# Reading the interface between a nanobody and a DUF600 protein

The surface covered by this nanobody (VHH) is largely helical, mixing exposed hydrophobic side chains with polar and charged ones, and edged by loops. It belongs to a DUF600 family protein from Microbulbifer. All structures and outcomes here are computed by prediction, not measured.

Target: MTEEQLIYKSIAQLIYNVTPDSRKKIHFIFFKKPHSHVTTIWNGNYLEKEGSFTLKHDASKAINDLFLTLYEKQSDFNLANWNVVHFILHENGSKFEIKYDFSSELDEKKLPFWKYCNRYKKPENKKAKFLRFLHFKWFRRA

Starting nanobody: QVQLQESGGGLVQAGGSLRLSCAASGSTEDIYSMGWYRQAPGKQREFVAISVLGKEYYAGSVKGRFTISRDNAKNTVYLQMNSLEPEDTAVYYCNVLDYYGSYWGQGTQVTVSA

Backbone model:
Amino acid sequence: MTEEQLIYKSIAQLIYNVTPDSRKKIHFIFFKKPHSHVTTIWNGNYLEKEGSFTLKHDASKAINDLFLTLYEKQSDFNLANWNVVHFILHENGSKFEIKYDFSSELDEKKLPFWKYCNRYKKPENKKAKFLRFLHFKWFRRA
Amino acid sequence: QVQLQESGGGLVQAGGSLRLSCAASGSTEDIYSMGWYRQAPGKQREFVAISVLGKEYYAGSVKGRFTISRDNAKNTVYLQMNSLEPEDTAVYYCNVLDYYGSYWGQGTQVTVSA
């Protein structure tokens, strides 16, 4: 298993372990900035205002640093340059998806982060440059 | 298959210390992360600490008081818990991730009295 795949599984496991209701789909958006990052997390369809929750800071720090590590490892292979990753943990932790967005459209004067995140709550994101899917075995809580 | 054996829980007065251990056995060649979670009665399980990719991460409520460490030769992760507070009272669970899956211990009770 590659180091990249280990990072994906570690992220998925952390999200699964701290999720109040893993029967619903969990969405995690990570926006990387030069010296900081902004994240949001929800479950279900955001437009329907169902089942949203805030991931606690403590787990978020570990998850965010794993995404930063992923960025660093992908840069070693010319796979980086994304500035948004949309991580989706499917119902019951059955699988995860990871979608990268290389767009520079995020302009806090014109398109604030919260408004930008709405594009990932819709069926298509035309700004995505490549899509990576990894399947993993279903994880169970103790 | 990985089997986990947790130990080191118990009753301790506030300000005291405990060291939890979680020994992994079986097919342990590809263990990539080891960590600790805890669950108090009527509360959701919460993250405590994880060792992954040579780095350690801590919940803010335990940072500076708890230290996770790993002995790769013994496939064992430790949680050194210092300056314990009554709010640390919970069942502590070990979690291990390898190539094939995620494994959990049965938990060990930690009780911190005032």

Residues are numbered sequentially along each chain, not by an antibody scheme. Every replacement is made in the incumbent, the best nanobody so far, and judged against it.

## Step 1: Tyr57→Phe

Problem: In the binder's CDR2, Tyr57 lies against target Ala62 and Asp65, hydrogen bonding to the latter. What does removing its hydroxyl do?

Solution: Predicted affinity increases, and this design becomes the incumbent. Phe57 loses the hydrogen bond and rests on target Asp65 and Leu66, while framework Tyr37 gains target Leu14 and Val18. Closer hydrophobic packing probably outweighs the lost bond.

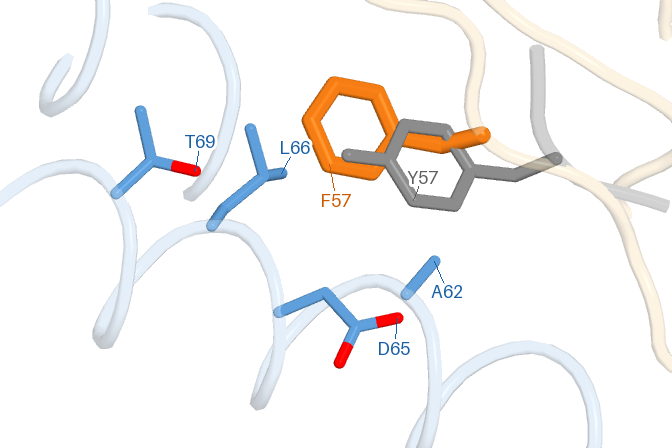
Tyr57→Phe beside target Ala62, Asp65 and Leu66, with the old side chain gray, the new one orange and target residues blue. Only one of the repeated predictions is pictured each time, with dashes for its possible hydrogen bonds; only those that persist from model to model count as bonds in the text.

## Step 2: Val52→Ala/Lys55→Thr

Problem: In CDR2, Val52 grazes target Ser10 and Leu66, while Lys55 meets target Thr69 and forms a salt bridge with Glu72. What if both shrink?

Solution: The pair is predicted to weaken binding greatly, and no reliable complex emerges. Lost hydrophobic bulk, the lost charge, or both could be responsible.

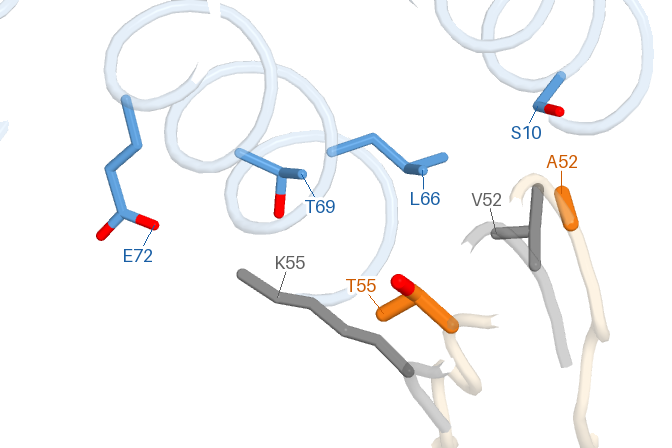
Val52→Ala/Lys55→Thr with target Ser10, Leu66, Thr69 and Glu72.

## Step 3: Tyr32→Leu

Problem: Tyr32 in CDR1 rests on target Leu6. How does an aliphatic side chain compare?

Solution: Predicted affinity decreases sharply. Leu32 keeps target Leu6 and adds Met1, so the contacts alone do not explain the drop. A flat ring may cover this part of the helix better.

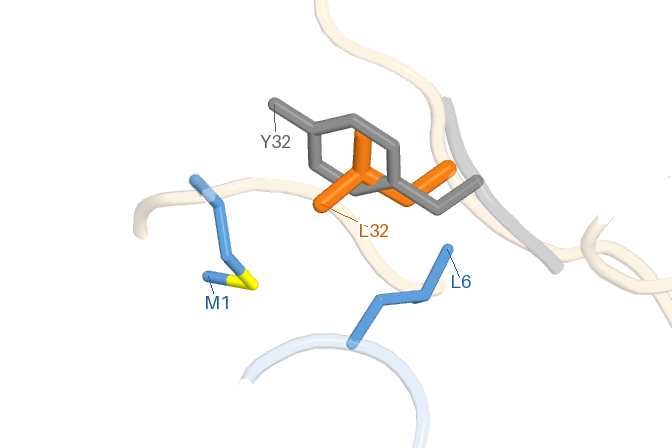
Tyr32→Leu with target Met1 and Leu6.

## Step 4: Phe57→Lys/Ser102→Asn

Problem: Phe57 lies on target Asp65 and Leu66, and Ser102 in CDR3 hydrogen bonds to target Gln13. What follows from a lysine and an amide here?

Solution: Together they are predicted to diminish binding severely, leaving the pose uncertain. Lysine could in principle pair with Asp65, but it gives up the ring against Leu66. This step alone cannot separate the replacements.

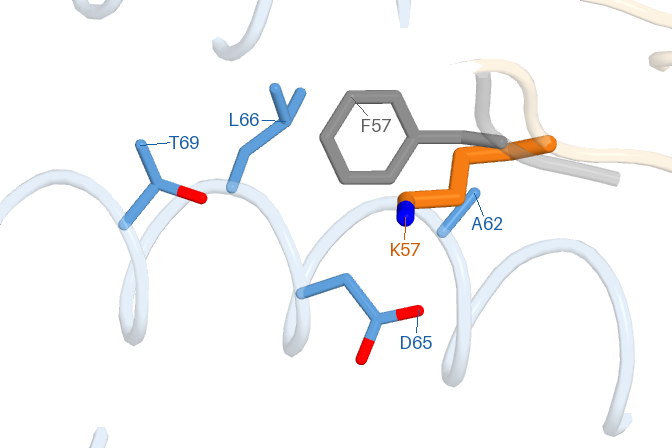
Phe57→Lys with target Asp65 and Leu66.

## Step 5: Tyr32→Leu/Gly101→Arg

Problem: Tyr32 contacts target Leu6, and Gly101 in CDR3 only brushes target Phe139. How does leucine at 32 fare alongside arginine at 101?

Solution: Predicted affinity decreases, though less than with Leu32 alone. Leu32 again meets target Met1 and Leu6, and Arg101 hardly reaches Phe139. Arginine may soften the loss, but its contacts do not show how.

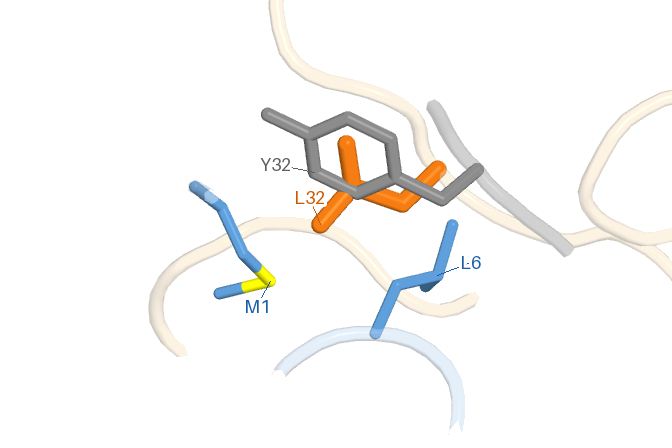
Tyr32→Leu with target Met1 and Leu6.

## Step 6: Leu97→Pro/Gly101→Trp

Problem: In CDR3, Leu97 leans on target Gln13 and Gly101 skims target Phe139. What do a proline and a large aromatic do to this loop?

Solution: They are predicted to weaken binding substantially. Pro97 meets target Lys9, Trp101 spreads over target Lys9, Ala12, Gln13 and Phe96, and binder Tyr37 loses target Val18. The nanobody appears to shift, and the new contacts do not compensate.

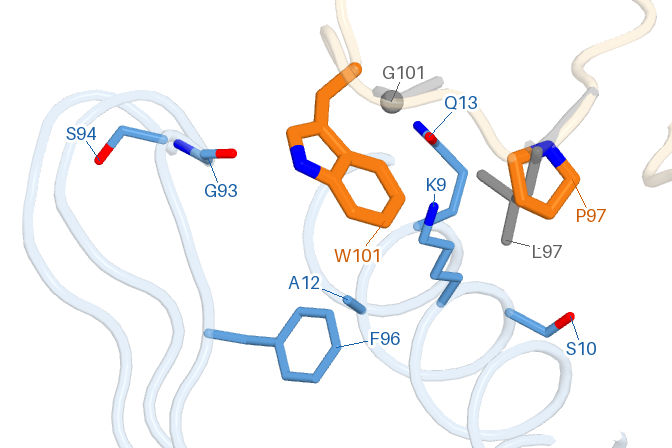
Leu97→Pro/Gly101→Trp with target Lys9, Ala12, Gln13 and Phe96, the old binder overlaid on the new pose.

## Step 7: Phe57→Lys/Tyr100→Leu

Problem: Phe57 covers target Asp65 and Leu66, whereas Tyr100 in CDR3 just grazes target Phe139. What if both rings are replaced?

Solution: Predicted affinity decreases steeply, with no dependable pose. Lys57, shared with step 4, is the likelier cause, although Leu100 is never tested alone.

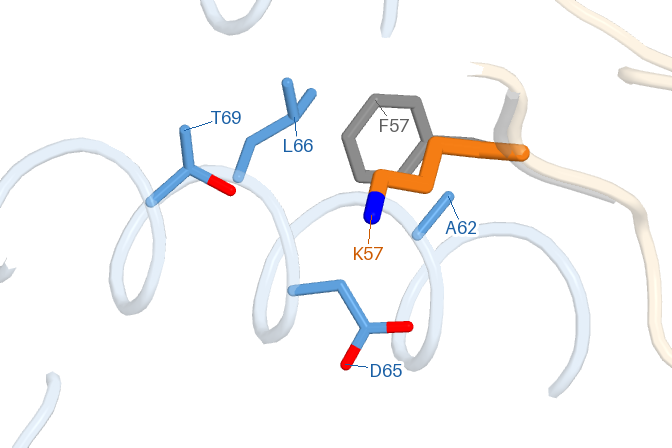
Phe57→Lys with target Asp65 and Leu66, the variant overlaid on the incumbent's pose.

## Step 8: Leu97→Pro

Problem: Leu97 sits against target Gln13. What does proline do by itself?

Solution: It is predicted to diminish binding. Pro97 still touches Gln13, so the cost may lie in its constrained backbone or shorter reach. The larger loss in step 6 suggests that Trp101 adds a penalty in that combination.

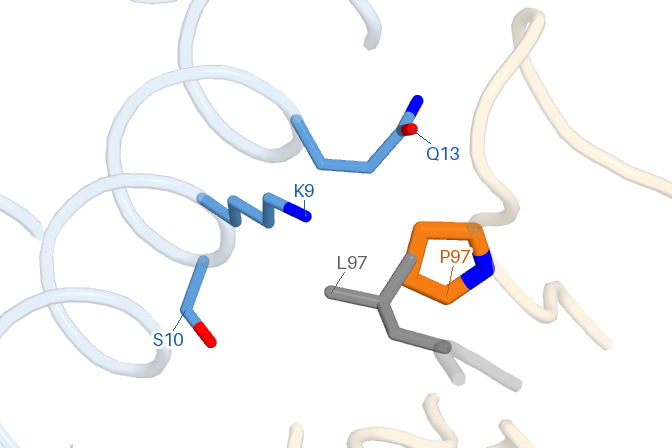
Leu97→Pro with target Lys9, Ser10 and Gln13.

## Step 9: Phe57→Leu/Ser102→Asp

Problem: Phe57 contacts target Asp65 and Leu66, and Ser102 hydrogen bonds to target Gln13. How do leucine and aspartate compare?

Solution: Predicted affinity decreases greatly, and the binder has no convincing placement. Leucine may fill the ring's space poorly, or aspartate may be costly to bury; either could suffice.

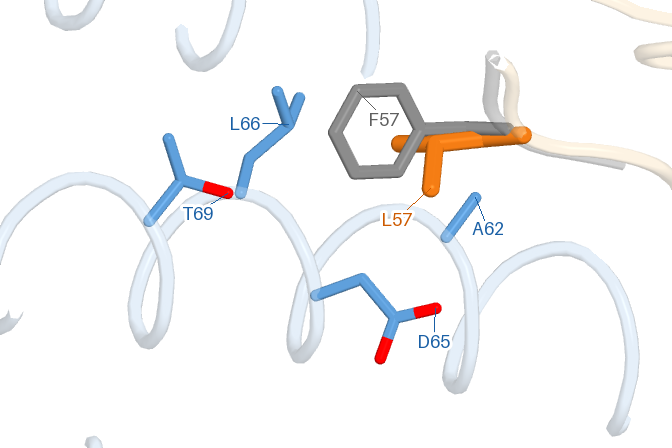
Phe57→Leu with target Asp65 and Leu66.

## Step 10: Leu53→Tyr

Problem: Leu53 in CDR2 nestles against target Glu3 and Ile7. What does an aromatic ring bring?

Solution: The replacement is predicted to weaken binding. Tyr53 retains Glu3 but loses Ile7, suggesting that the compact leucine fits this hydrophobic spot better.

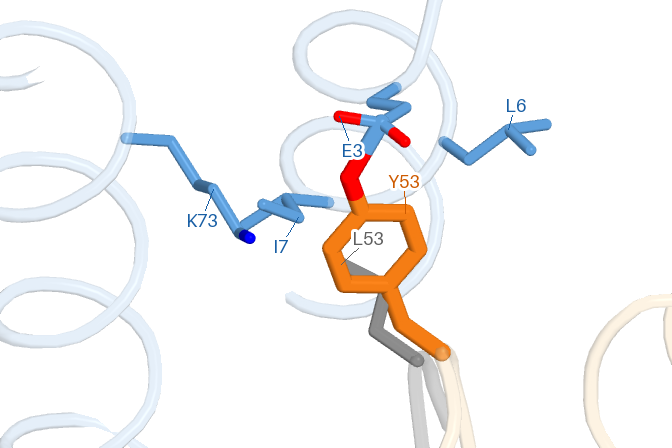
Leu53→Tyr with target Glu3, Leu6 and Ile7.

## Step 11: Ser102→Asn

Problem: Ser102 touches and hydrogen bonds to target Gln13. What happens with asparagine alone?

Solution: Predicted affinity is essentially unchanged, and the incumbent stays. Asn102 keeps the contact without the hydrogen bond, so that bond seems dispensable. This also points to Lys57 as the main liability in step 4.

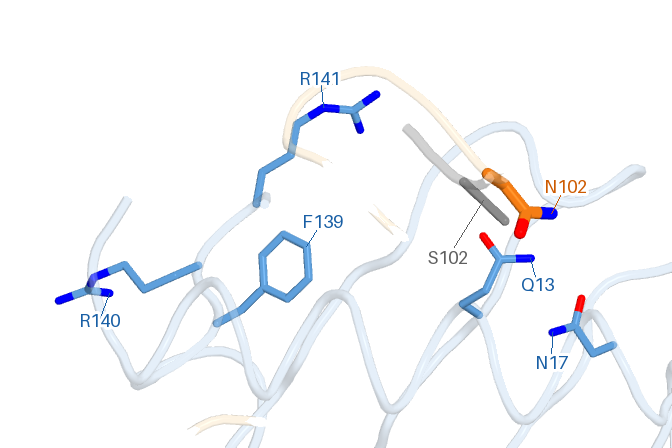
Ser102→Asn with target Gln13, Asn17 and Phe139.

## Step 12: Tyr32→Phe

Problem: Tyr32 lies on target Leu6. What if the ring stays and the hydroxyl goes?

Solution: This is predicted to boost binding, and Phe32 joins Phe57 in the new incumbent. It contacts target Lys9 as well as Leu6. A nonpolar ring plausibly suits the leucine and the lysine's hydrocarbon stem, offering a flat face that Leu32 lacks.

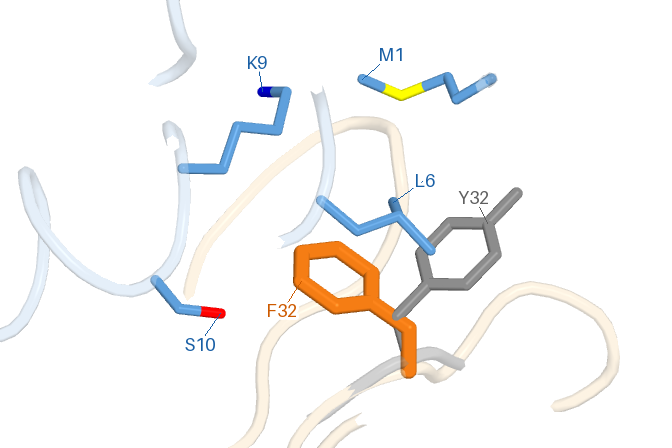
Tyr32→Phe with target Leu6 and Lys9.

## Step 13: Ala59→Ile/Tyr99→Arg

Problem: Ala59 in CDR2 touches target Asp58, and Tyr99 in CDR3 lies against target Met1 and Leu6. What do isoleucine and arginine change?

Solution: Predicted affinity decreases markedly, and no trustworthy pose results. Arg99 would bring charge to a hydrophobic patch near target Lys9, a plausible cause, but Ile59 may contribute too.

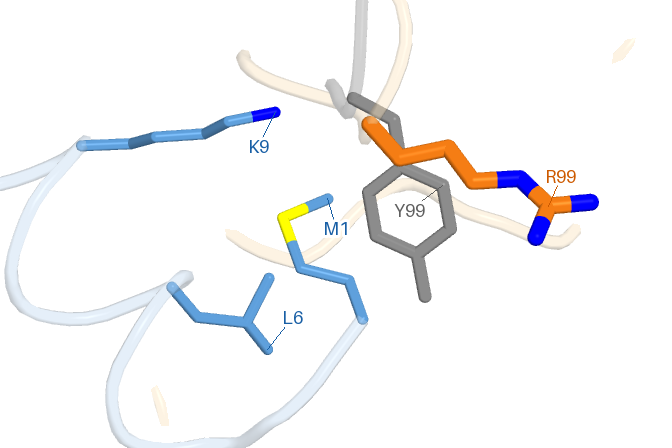
Tyr99→Arg with target Met1, Leu6 and Lys9.

## Step 14: Tyr58→Lys/Ala59→Tyr

Problem: In CDR2, Tyr58 makes only glancing contact with target Asp58 and Ala62, while Ala59 touches Asp58. What if the ring moves along one position and lysine takes its place?

Solution: The pair is predicted to strengthen binding, and both enter the incumbent. Lys58 has no consistent target contact, but Tyr59 lies along target Asp58, Lys61 and Ala62 and hydrogen bonds to Asp65. Binder Glu46 gains target Lys56, and binder Lys63 is no longer close to the like-charged target Lys61. Tyr59 looks the likelier contributor, though neither replacement is tested alone.

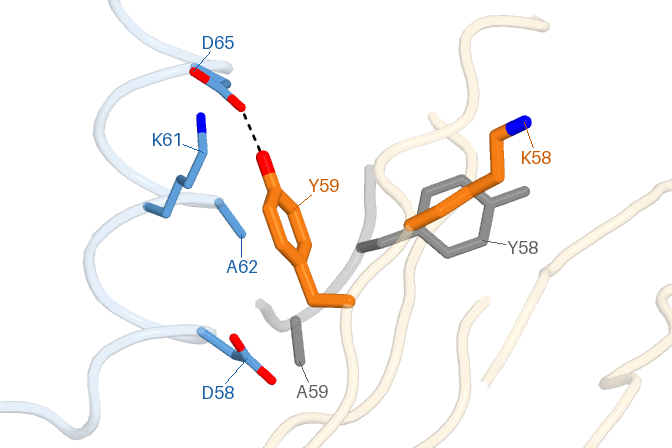
Tyr58→Lys/Ala59→Tyr with target Asp58, Lys61, Ala62 and Asp65.

## Step 15: Ser102→Leu

Problem: Ser102 hydrogen bonds to target Gln13. How does a hydrophobic side chain fare there?

Solution: Leucine is predicted to diminish binding drastically, and the model cannot place the binder with confidence. Since asparagine is tolerated without the hydrogen bond, nonpolar bulk in a polar setting is the more likely trouble.

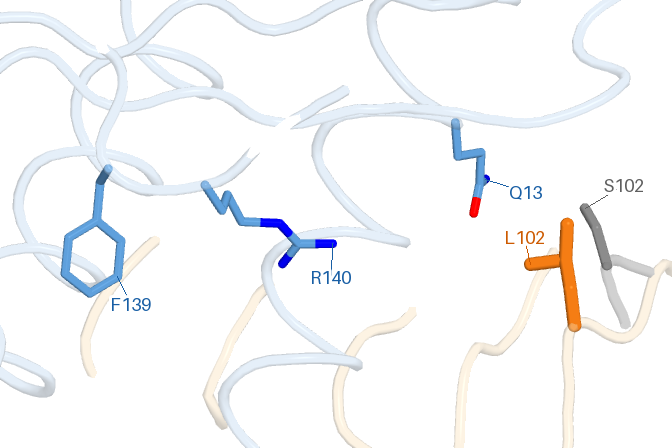
Ser102→Leu with target Gln13, Phe139 and Arg140.

## Step 16: Phe32→Trp/Ser102→Asp

Problem: Phe32 rests on target Leu6 and Lys9, and Ser102 bonds to target Gln13. What follows from a larger ring and a negative charge?

Solution: Predicted affinity decreases heavily, with the pose unresolved. Tryptophan may crowd the helix, but Asp102 also appears in step 9, so the cause remains open.

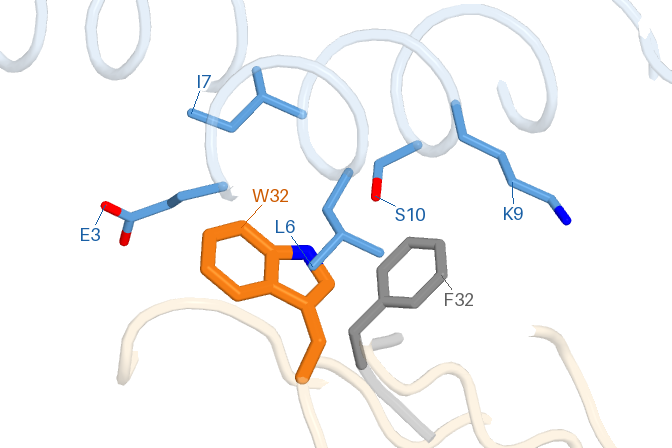
Phe32→Trp with target Leu6, Lys9 and Ser10.

## Step 17: Val52→Gln

Problem: Val52 now sits against target Ser10 and Leu66. What does a longer, polar side chain do?

Solution: Glutamine is predicted to weaken binding. Gln52 keeps Leu66 but loses Ser10, while binder Tyr37 loses target Val18 and binder Leu53 loses target Glu3. The amide probably fits poorly between these helical segments and disturbs nearby packing.

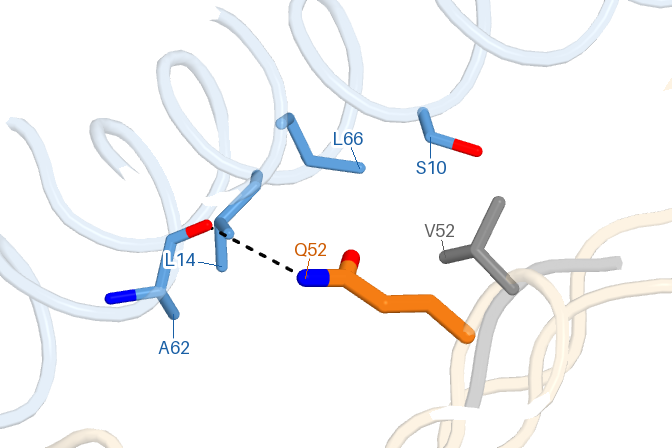
Val52→Gln with target Ser10, Leu14 and Leu66.

## What this target wants

The best design is the incumbent from step 14, carrying Tyr32→Phe/Tyr57→Phe/Tyr58→Lys/Ala59→Tyr. Its predicted affinity is far above that of the start, and its interface is modelled with confidence.

Final nanobody: QVQLQESGGGLVQAGGSLRLSCAASGSTEDIFSMGWYRQAPGKQREFVAISVLGKEFKYGSVKGRFTISRDNAKNTVYLQMNSLEPEDTAVYYCNVLDYYGSYWGQGTQVTVSA

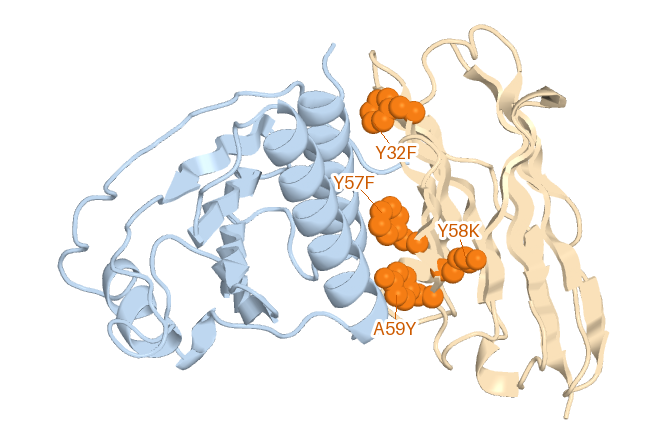
The final complex, with the target pale blue, the binder pale orange and side chains that differ from the start as orange spheres.

The predictions favor phenylalanine at binder position 32, against target Leu6 and Lys9, and at 57, against target Asp65 and Leu66. They favor compact hydrophobic residues at 52 and 53, facing target Leu66 and Ile7, and leucine at 97 beside target Gln13. Position 102 suits a small, neutral, polar side chain. Tyr59, introduced with Lys58, reaches target Asp65, and Tyr99 covers target Met1 and Leu6.

The framework also carries the modelled interface, though it is not varied here. Binder Tyr37 and Phe47 meet target Leu14, binder Tyr37 and Trp104 flank target Asn17, and binder Glu46 forms a salt bridge with target Lys56.

The predictions argue against leucine at 32 or 102, glutamine at 52, tyrosine at 53, proline at 97 and, very probably, lysine at 57. Aspartate at 102 and arginine at 99 are suspect, but appear only alongside other replacements.